# Side-chain substitutions in a minibinder against a bacteriophage T5 Orf172 domain protein

The starting design was a 68-residue minibinder that set its helix and third strand against a helical face of the target, a Bacteriophage T5 Orf172 DNA-binding domain-containing protein from bacteria. All structures and binding effects were computed, and none was measured.

Target sequence: MSQNTLYIAEPIFSEKLQKFDSESAFPPIKKIGITTDHPERREKELLGTTSPVKISIVKAWTDIDARKVESMLHTILDNTRLDGEFFWDGNETLIEAVTDFIKAYHPEAKEIAISNDPDVSAATEVVQRKNAQRIYTEVIPVLDSLSIKYNITKNGKSVRFQLGQYNLAISGRTGDRYTLTIWSKTRTTEQTLSDFENSQELSANSSEDSNRKARIPMSRLTVIIESIKKYISTNVKGA

Starting binder: SERIFRVELDVSHDPDTGETTVRVRVFDEDGEEPLRDFTLSDYGITMSDMLRDGIFAAKLAIELLRAQ

Co-folded model of the target and the binder:
């Protein structure tokens, strides 16, 4: 039986384009389409296009009347249509709204998980792109509010800054947490671990395997960074 | 409080073309101008079927509005 899948996709910058402009985000544009293929195969076709801009599927559903829902979406959103099947989603609300609608009115629908299978490298690029956007929207405002100078890595997935003699990086958001890493150019790993042995904020959020590395909640970024800054100025000799 | 929407649905059939349409307008509860105003069309379906499609589309439009 031919099965129609409804999908929502986003334009993304190719890896090669990002080498020249790692700080720009693609505008909030969504493609709304259907496919009779498995969504992973359709994504492979979209990614096979030779272009600095690629199309990556973000969410998909089966076991619904995909043609009808797509047609309704295209009609309802026509005033936001750009070209073809692409629409402006300025508030970044389209995926959530369609997901909520399907959950409420099509309980038979099956949401297709985007696999981390090597055959779906475009899905990996979408996740990495969203992490870069999260750095700009969640971490940078905190650093700005604390008047901390920073440098964002070329791929946008990590931000680095200095507090006293230490370098810090915030990266790798998973769930509601970021990875915080601390190191020094002038002190060994062992010395750095010893420097922070009495830090309550790092102890509460770090793994036992690395006192220099902690999983910190995004909701506590300001508090934790302020606490580390104060700790360095108060408790680390020669700081 | 819960946001309330008012929906108007106008179903018609053109016997010359066989086209059945529904115009869907979604308003804020007390609004005078529609927040959404669109039309669905199909062939070979009843006015009752077209109305059902219009109701589904109105619900989808409302979910889109609530997410904004």
């Amino acid at each position: 039986m031919s099965q129609n899948t409804l999908y929502i996709a986003e334009p993304i910058f190719s890896e090669k384009l990002q080498k020249f402009d790692s700080e720009s985000a693609f505008p909030p544009i969504k493609k709304i389409g259907i496919t009779t293929d498995h969504p992973e195969r359709r994504e492979k076709e979209l990614l096979g296009t030779t272009s600095p801009v690629k199309i990556s599927i973000v969410k998909a559903w089966t076991d619904i009347d995909a043609r009808k829902v797509e047609s309704m979406l295209h009609t309802i959103l026509d005033n936001t249509r750009l070209d073809g099947e692409f629409f402006w989603d300025g508030n970044e609300t389209l995926i959530e709204a369609v997901t909520d609608f399907i959950k409420a009115y099509h309980p038979e629908a099956k949401e297709i998980a985007i696999s981390n299978d090597p055959d779906v490298s475009a899905a990996t690029e979408v996740v990495q792109r969203k992490n870069a956007q999260r750095i700009y929207t969640e971490v940078i405002p905190v650093l700005d509010s604390l008047s901390i100078k920073y440098n964002i890595t070329k791929n946008g997935k990590s931000v680095r800054f200095q507090l006293g003699q230490y370098n810090l990086a915030i990266s790798g958001r998973t769930g509601d947490r970021y990875t915080l890493t601390i190191w020094s150019k002038t002190r060994t790993t062992e010395q750095t671990l010893s420097d922070f042995e009495n830090s309550q904020e790092l102890s509460a959020n770090s793994s036992e395997d690395s006192n220099r590395k902690a999983r910190i909640p995004m909701s506590r970024l300001t508090v934790i960074i302020e606490s580390i800054k104060k700790y360095i100025s108060t408790n680390v000799k020669g700081a | 409080s819960e946001r309330i929407f008012r929906v108007e649905l106008d179903v018609s059939h053109d016997p010359d073309t066989g086209e059945t349409t529904v115009r869907v307008r979604v308003f804020d509860e007390d609004g005078e101008e529609p927040l959404r105003d669109f039309t669905l069309s199909d062939y070979g379906i009843t006015m009752s079927d077209m109305l059902r499609d219009g109701i589904f589309a109105a619900k989808l439009a409302i979910e889109l509005l609530r997410a904004q």

On the strand, Phe38 lay against target Thr75 and Ile76, and Leu40 against Thr75. On the helix, Phe56 and Ala57 covered target Met72, while Leu60 and Leu64 met a hydrophobic patch formed by Leu73, Ile76, Leu77, Ala97 and Phe101. Binder Asp53 formed a salt bridge with target Lys68, and Glu63 sat near the like-charged target Asp100. Each design was compared with its parent, the best design up to that point.

## 1. Thr39Ser, Leu40Val, Ala67Thr

With Thr39Ser, Leu40Val and Ala67Thr, the modelled interface deteriorated. No reliable pose emerged. Valine may have fallen short of target Thr75, and β-branched threonine may have suited the helix less than alanine beside target Thr93 and Ala97.

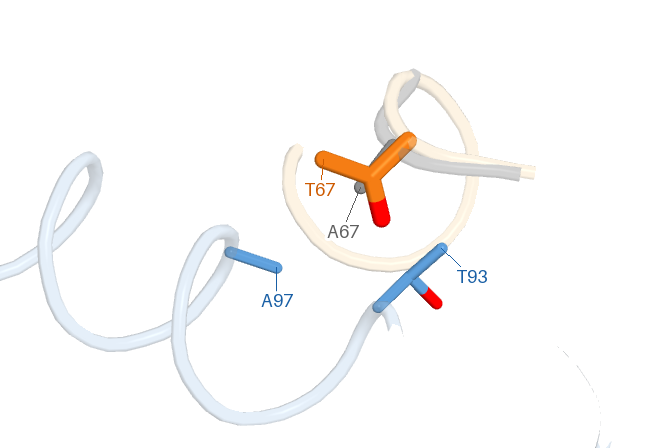
Ala67Thr overlaid on the parent's pose near target Thr93 and Ala97, with the old side chain gray, the new one orange and target residues blue. In every panel, a dashed line is a polar contact in that particular model; the text follows the consensus of the predictions, so the two can differ.

## 2. Leu40Thr, Glu63Leu

Leu40Thr and Glu63Leu gave a far poorer predicted binder. Its placement was uncertain. Leucine removed the charge facing target Asp100, but any benefit may have been outweighed by shortening the strand side chain that rested on target Thr75.

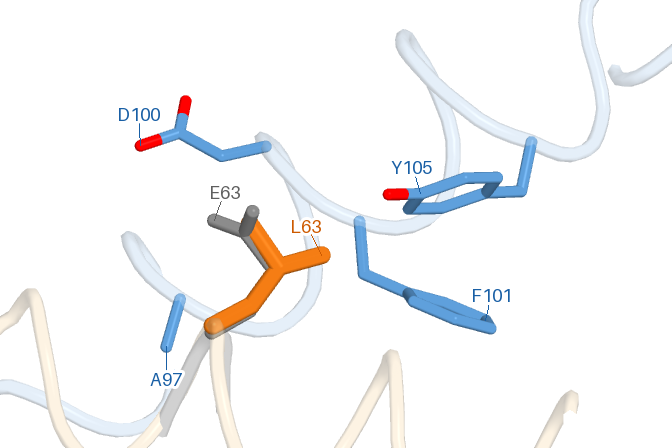
Glu63Leu overlaid on the parent's pose near target Asp100 and Phe101.

## 3. Ser48Ala, Phe56His

Ser48Ala and Phe56His improved the modelled interface, and this design became the parent. The binder shifted: Phe56 had covered target Met72, whereas His56 met Phe101 and Tyr105, aromatic neighbours that plausibly suit an imidazole ring. Binder Asp42 gained a salt bridge to target Lys68, and Arg36 reached target Asn79. Helix position 48 made no lasting contact, though alanine could have stabilised the helix.

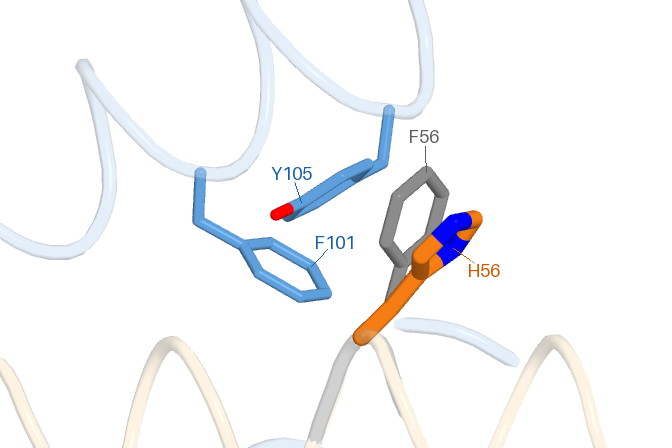
Phe56His beside target Phe101 and Tyr105, with the old binder overlaid on the new pose.

## 4. Lys59Arg, Glu63Thr

The helix substitutions Lys59Arg and Glu63Thr produced a better predicted binder and were carried forward. Arg59 lay against target Tyr105, which lysine had only grazed. Thr63 contacted target Ala97 and Phe101 without glutamate's charge near Asp100, probably easing repulsion. As the pose moved, His56 hydrogen-bonded to target His106, while the Asp42 salt bridge and Arg36 contact were lost.

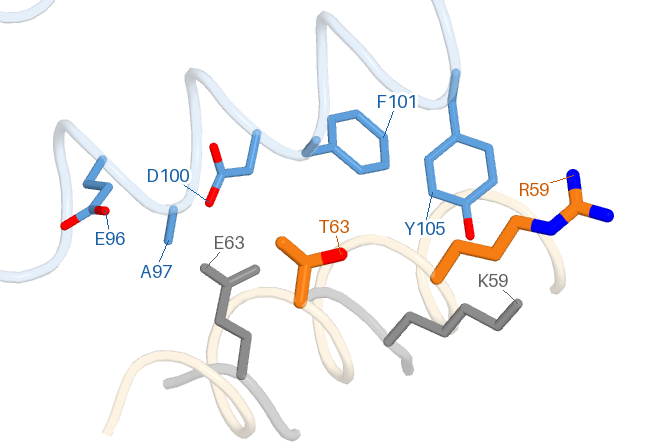
Glu63Thr and Lys59Arg near target Ala97, Asp100, Phe101 and Tyr105.

## 5. Phe38Tyr, Leu40Phe, Asp53Glu

Phe38Tyr, Leu40Phe and Asp53Glu made a poorer predicted binder. On the strand, Tyr38 added a hydrogen bond to the target Ile76 backbone and Phe40 extended to Met72. Glu53 kept the salt bridge to target Lys68 but lost aspartate's packing. The larger residues may have displaced the helix, since His56 left target Met72 and His106.

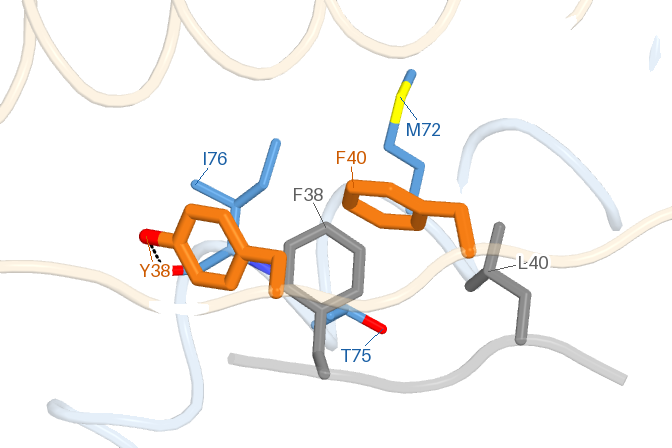
Phe38Tyr and Leu40Phe beside target Met72, Thr75 and Ile76.

## 6. Arg59Tyr, Ala61Met, Thr63Tyr

The modelled interface deteriorated sharply with Arg59Tyr, Ala61Met and Thr63Tyr. Tyr59 and Met61 kept their predecessors' target partners, Tyr105 and Ile76, while Tyr63 traded Ala97 for Asp100 and Tyr105. His56 lost target Phe101 and His106, suggesting that the added bulk disturbed the seating of the helix.

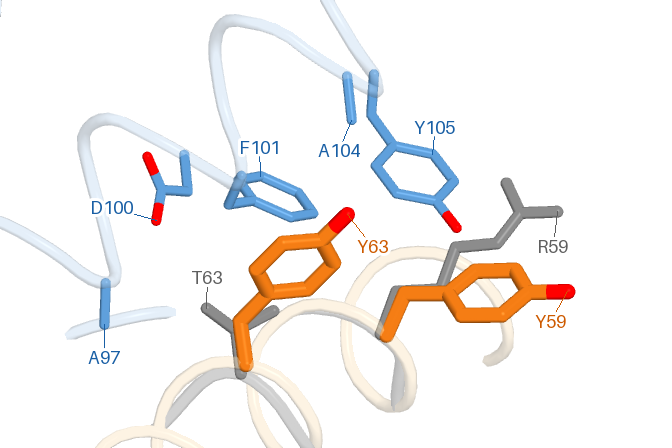
Thr63Tyr and Arg59Tyr near target Asp100, Phe101 and Tyr105, with the old binder overlaid on the new pose.

## 7. Ala57Met, Ala67Leu

Enlarging two helix alanines, through Ala57Met and Ala67Leu, gave a much poorer predicted binder. Met57 spread from target Met72 to Thr75 and Ile76, and Leu67 pressed on Thr93, Glu96 and Ala97. However, binder Leu40 lost target Thr75 and Leu64 lost Leu77, so the new contacts apparently came at the expense of existing ones.

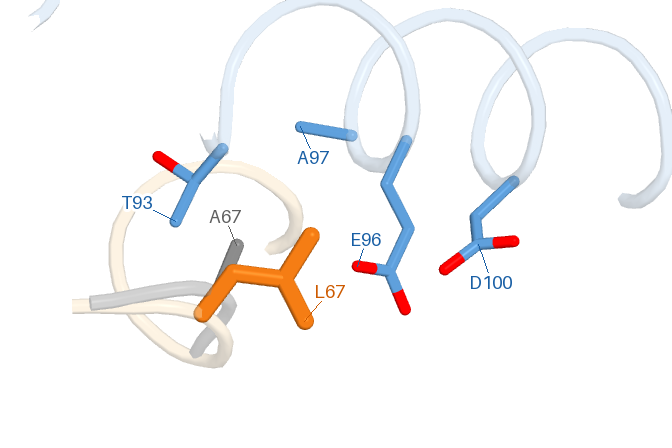
Ala67Leu beside target Thr93, Glu96 and Ala97.

## 8. Arg36Asn, Ala61Asn

After Arg36Asn and Ala61Asn, the modelled interface deteriorated markedly. Asn36 hydrogen-bonded to the target Ile76 backbone, where arginine had lacked a stable partner, but His56 lost target His106. Asn61 replaced alanine against Ile76, and burying an amide on that nonpolar side chain may have been costly.

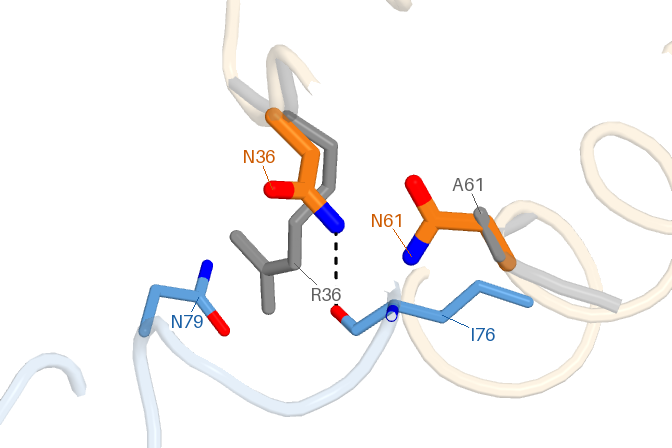
Ala61Asn and Arg36Asn near target Ile76 and Asn79, with the old binder overlaid on the new pose.

## 9. Asp53Glu, Arg59Tyr, Leu60Ile

Asp53Glu, Arg59Tyr and Leu60Ile yielded a far poorer predicted binder. It could not be placed with confidence. Leu60 had nestled among target Met72, Leu73, Ile76 and Phe101, where isoleucine's different branching may fit badly. The other two substitutions altered the binder's partners for target Lys68 and Tyr105 and could equally have contributed.

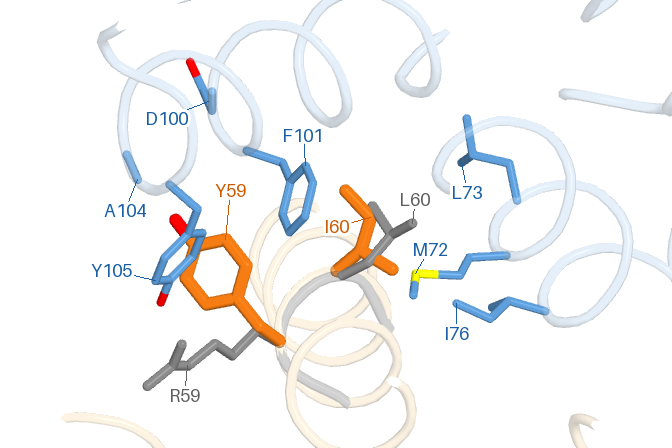
Leu60Ile and Arg59Tyr overlaid on the parent's pose near target Ile76, Phe101 and Tyr105.

## 10. Arg36Ile, Ala57Pro

A large deterioration of the modelled interface followed Arg36Ile and Ala57Pro. No dependable pose remained. Arg36 had held no steady contact in the parent, whereas Ala57 touched target Met72. Proline lacks a backbone amide hydrogen and probably distorted the binding helix.

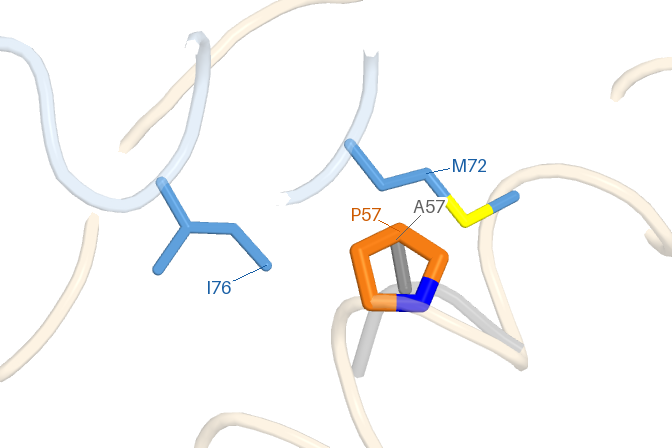
Ala57Pro overlaid on the parent's pose near target Met72 and Ile76.

## 11. Thr21Ser, Leu51Asn, Ala61Thr

With Thr21Ser, Leu51Asn and Ala61Thr, the modelled interface improved, making this the new parent. Positions 21, on the second strand, and 51, on the helix, had no persistent target contact, and Thr61 only brushed target Ile76, against which alanine had packed. These local contacts did not explain the gain. It may have come from the shifted pose, in which Arg36 hydrogen-bonded to target Asn79 and the Ile76 backbone, although His56 gave up its bond to His106.

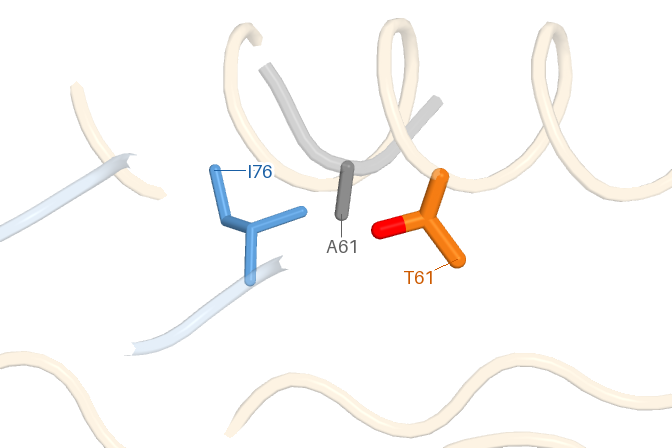
Ala61Thr beside target Ile76.

## 12. Phe38His, Asp53Glu

Phe38His with Asp53Glu was a much poorer predicted binder. His38 kept the strand's packing and added a hydrogen bond to the target Thr75 backbone, but Arg36 lost its bond to Ile76. Glu53 rested on target Met72, abandoning aspartate's salt bridge to Lys68 and hydrogen bond to Tyr105. The extra methylene may have misplaced the carboxylate.

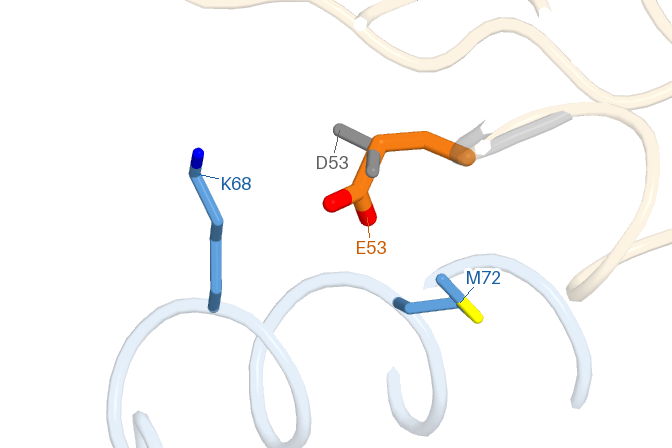
Asp53Glu near target Lys68 and Met72, with the old binder overlaid on the new pose.

## 13. Arg36Gly, His56Val, Thr63Glu

Arg36Gly, His56Val and Thr63Glu caused the modelled interface to deteriorate greatly. Glycine removed the hydrogen bonds to target Ile76 and Asn79. Val56 kept target Phe101 and gained Met72 but lost Ala104 and Tyr105, and Glu63 restored the negative charge near target Asp100. Any of these could have contributed.

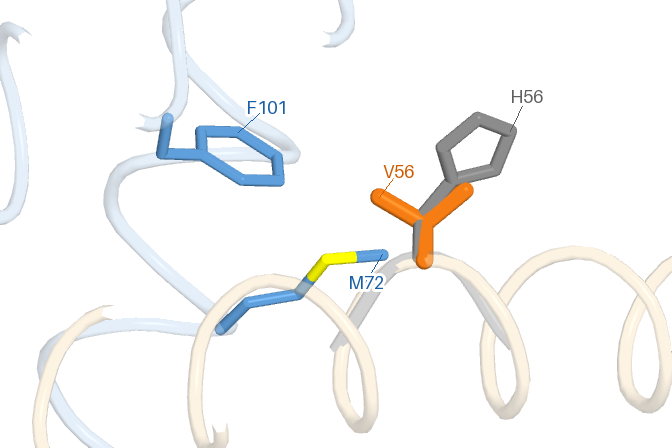
His56Val near target Met72 and Phe101, with the old binder overlaid on the new pose.

## 14. Arg36Lys, His56Ala

The design carrying Arg36Lys and His56Ala was a far poorer predicted binder. Lys36 still hydrogen-bonded to target Asn79 but not to the Ile76 backbone, suggesting that arginine's broad guanidinium bridged the two better. Ala56 touched target Phe101 and Tyr105 but no longer reached Ala104.

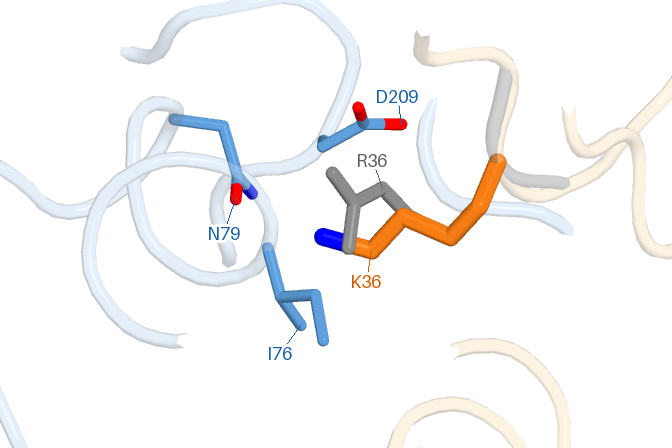
Arg36Lys near target Ile76 and Asn79, with the old binder overlaid on the new pose.

## 15. His56Tyr, Thr61Ala, Thr63Asn

Combining His56Tyr, Thr61Ala and Thr63Asn, the next design was a substantially poorer predicted binder. Tyr56 left target Ala104 and Tyr105 for Val69, Met72 and a hydrogen bond to His106. Ala61 packed against target Ile76 again, and Asn63 bonded to the Ala97 backbone. The shifted pose cost Arg36 its hydrogen bonds, a loss these gains apparently did not offset.

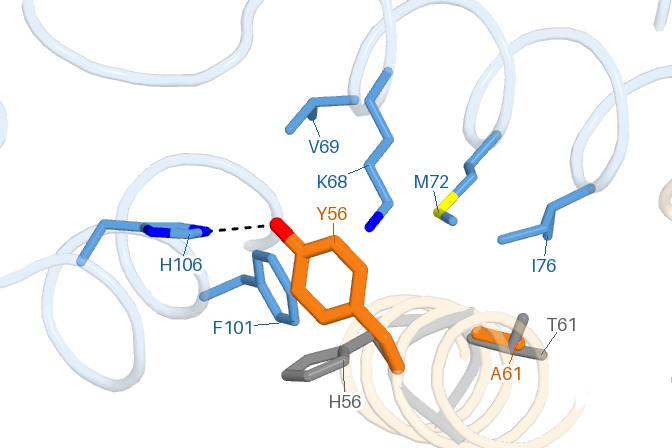
His56Tyr and Thr61Ala near target Met72, Ile76, Phe101 and His106, with the old binder overlaid on the new pose.

## 16. Arg36Gln, Phe38Trp, Leu60Gln

The modelled interface deteriorated severely with Arg36Gln, Phe38Trp and Leu60Gln. The binder's position became uncertain. Gln60 put a polar amide where leucine had met target Ile76, Ala97 and Phe101, probably a poor match. On the strand, Gln36 lacked arginine's reach and Trp38 may have crowded target Thr75 and Ile76.

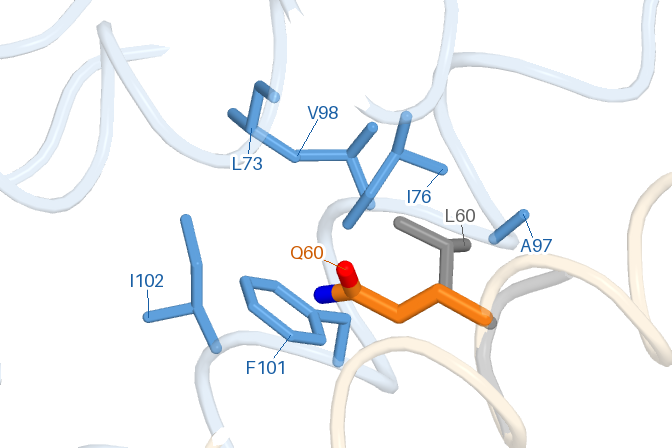
Leu60Gln overlaid on the parent's pose near target Ile76, Ala97 and Phe101.

## 17. Arg52Lys, Leu60Phe

Arg52Lys and Leu60Phe resulted in a far poorer predicted binder. No convincing pose was obtained. Helix residue Arg52 had lain against target Tyr105 and hydrogen-bonded to its backbone, which lysine may not reproduce. Phe60 remained hydrophobic but may have been too large for leucine's site.

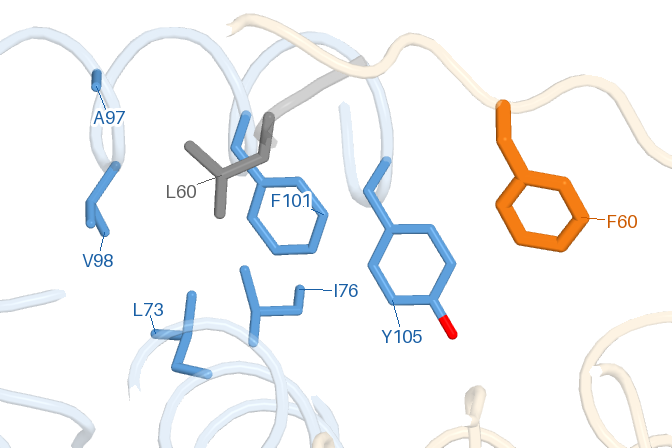
Leu60Phe overlaid on the parent's pose near target Ile76, Ala97 and Phe101.

## Final design and target preferences

Design 11 was the best overall, a far better predicted binder than the start, with a confidently modelled interface. It carried Thr21Ser, Ser48Ala, Leu51Asn, Phe56His, Lys59Arg, Ala61Thr and Glu63Thr.

Final binder: SERIFRVELDVSHDPDTGETSVRVRVFDEDGEEPLRDFTLSDYGITMADMNRDGIHAARLTITLLRAQ

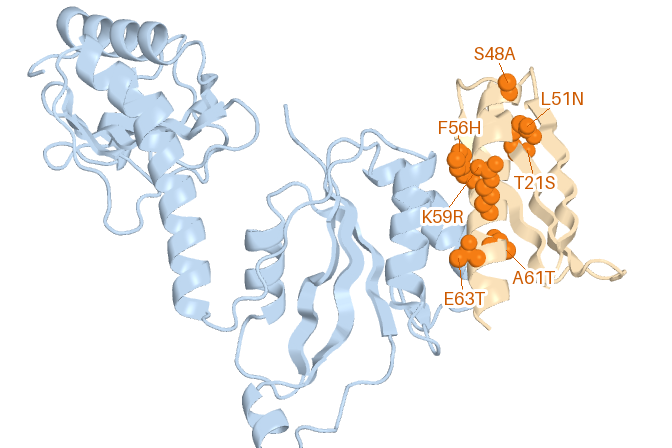
The final complex, with the target pale blue, the binder pale orange and side chains that differ from the start as orange spheres.

Because substitutions were always combined, individual preferences remained inferences. The predictions favoured a closely fitted hydrophobic centre: binder Leu60 against target Ile76, Ala97 and Phe101, with Phe38 and Leu40 covering Met72, Thr75 and Ile76. Around it they favoured His56 beside target Phe101 and Tyr105, Arg36 bridging Asn79 and the Ile76 backbone, Asp42 and Asp53 paired with Lys68, and Arg52 on Tyr105. Alanine at binder positions 57 and 67 and threonine at 61 and 63 kept the helix face compact.

The predictions argued against bulky residues at those compact positions, proline within the helix, a negative charge facing target Asp100, lengthening Asp53 and replacing Leu60. Added local contacts repeatedly failed to help when others were lost elsewhere.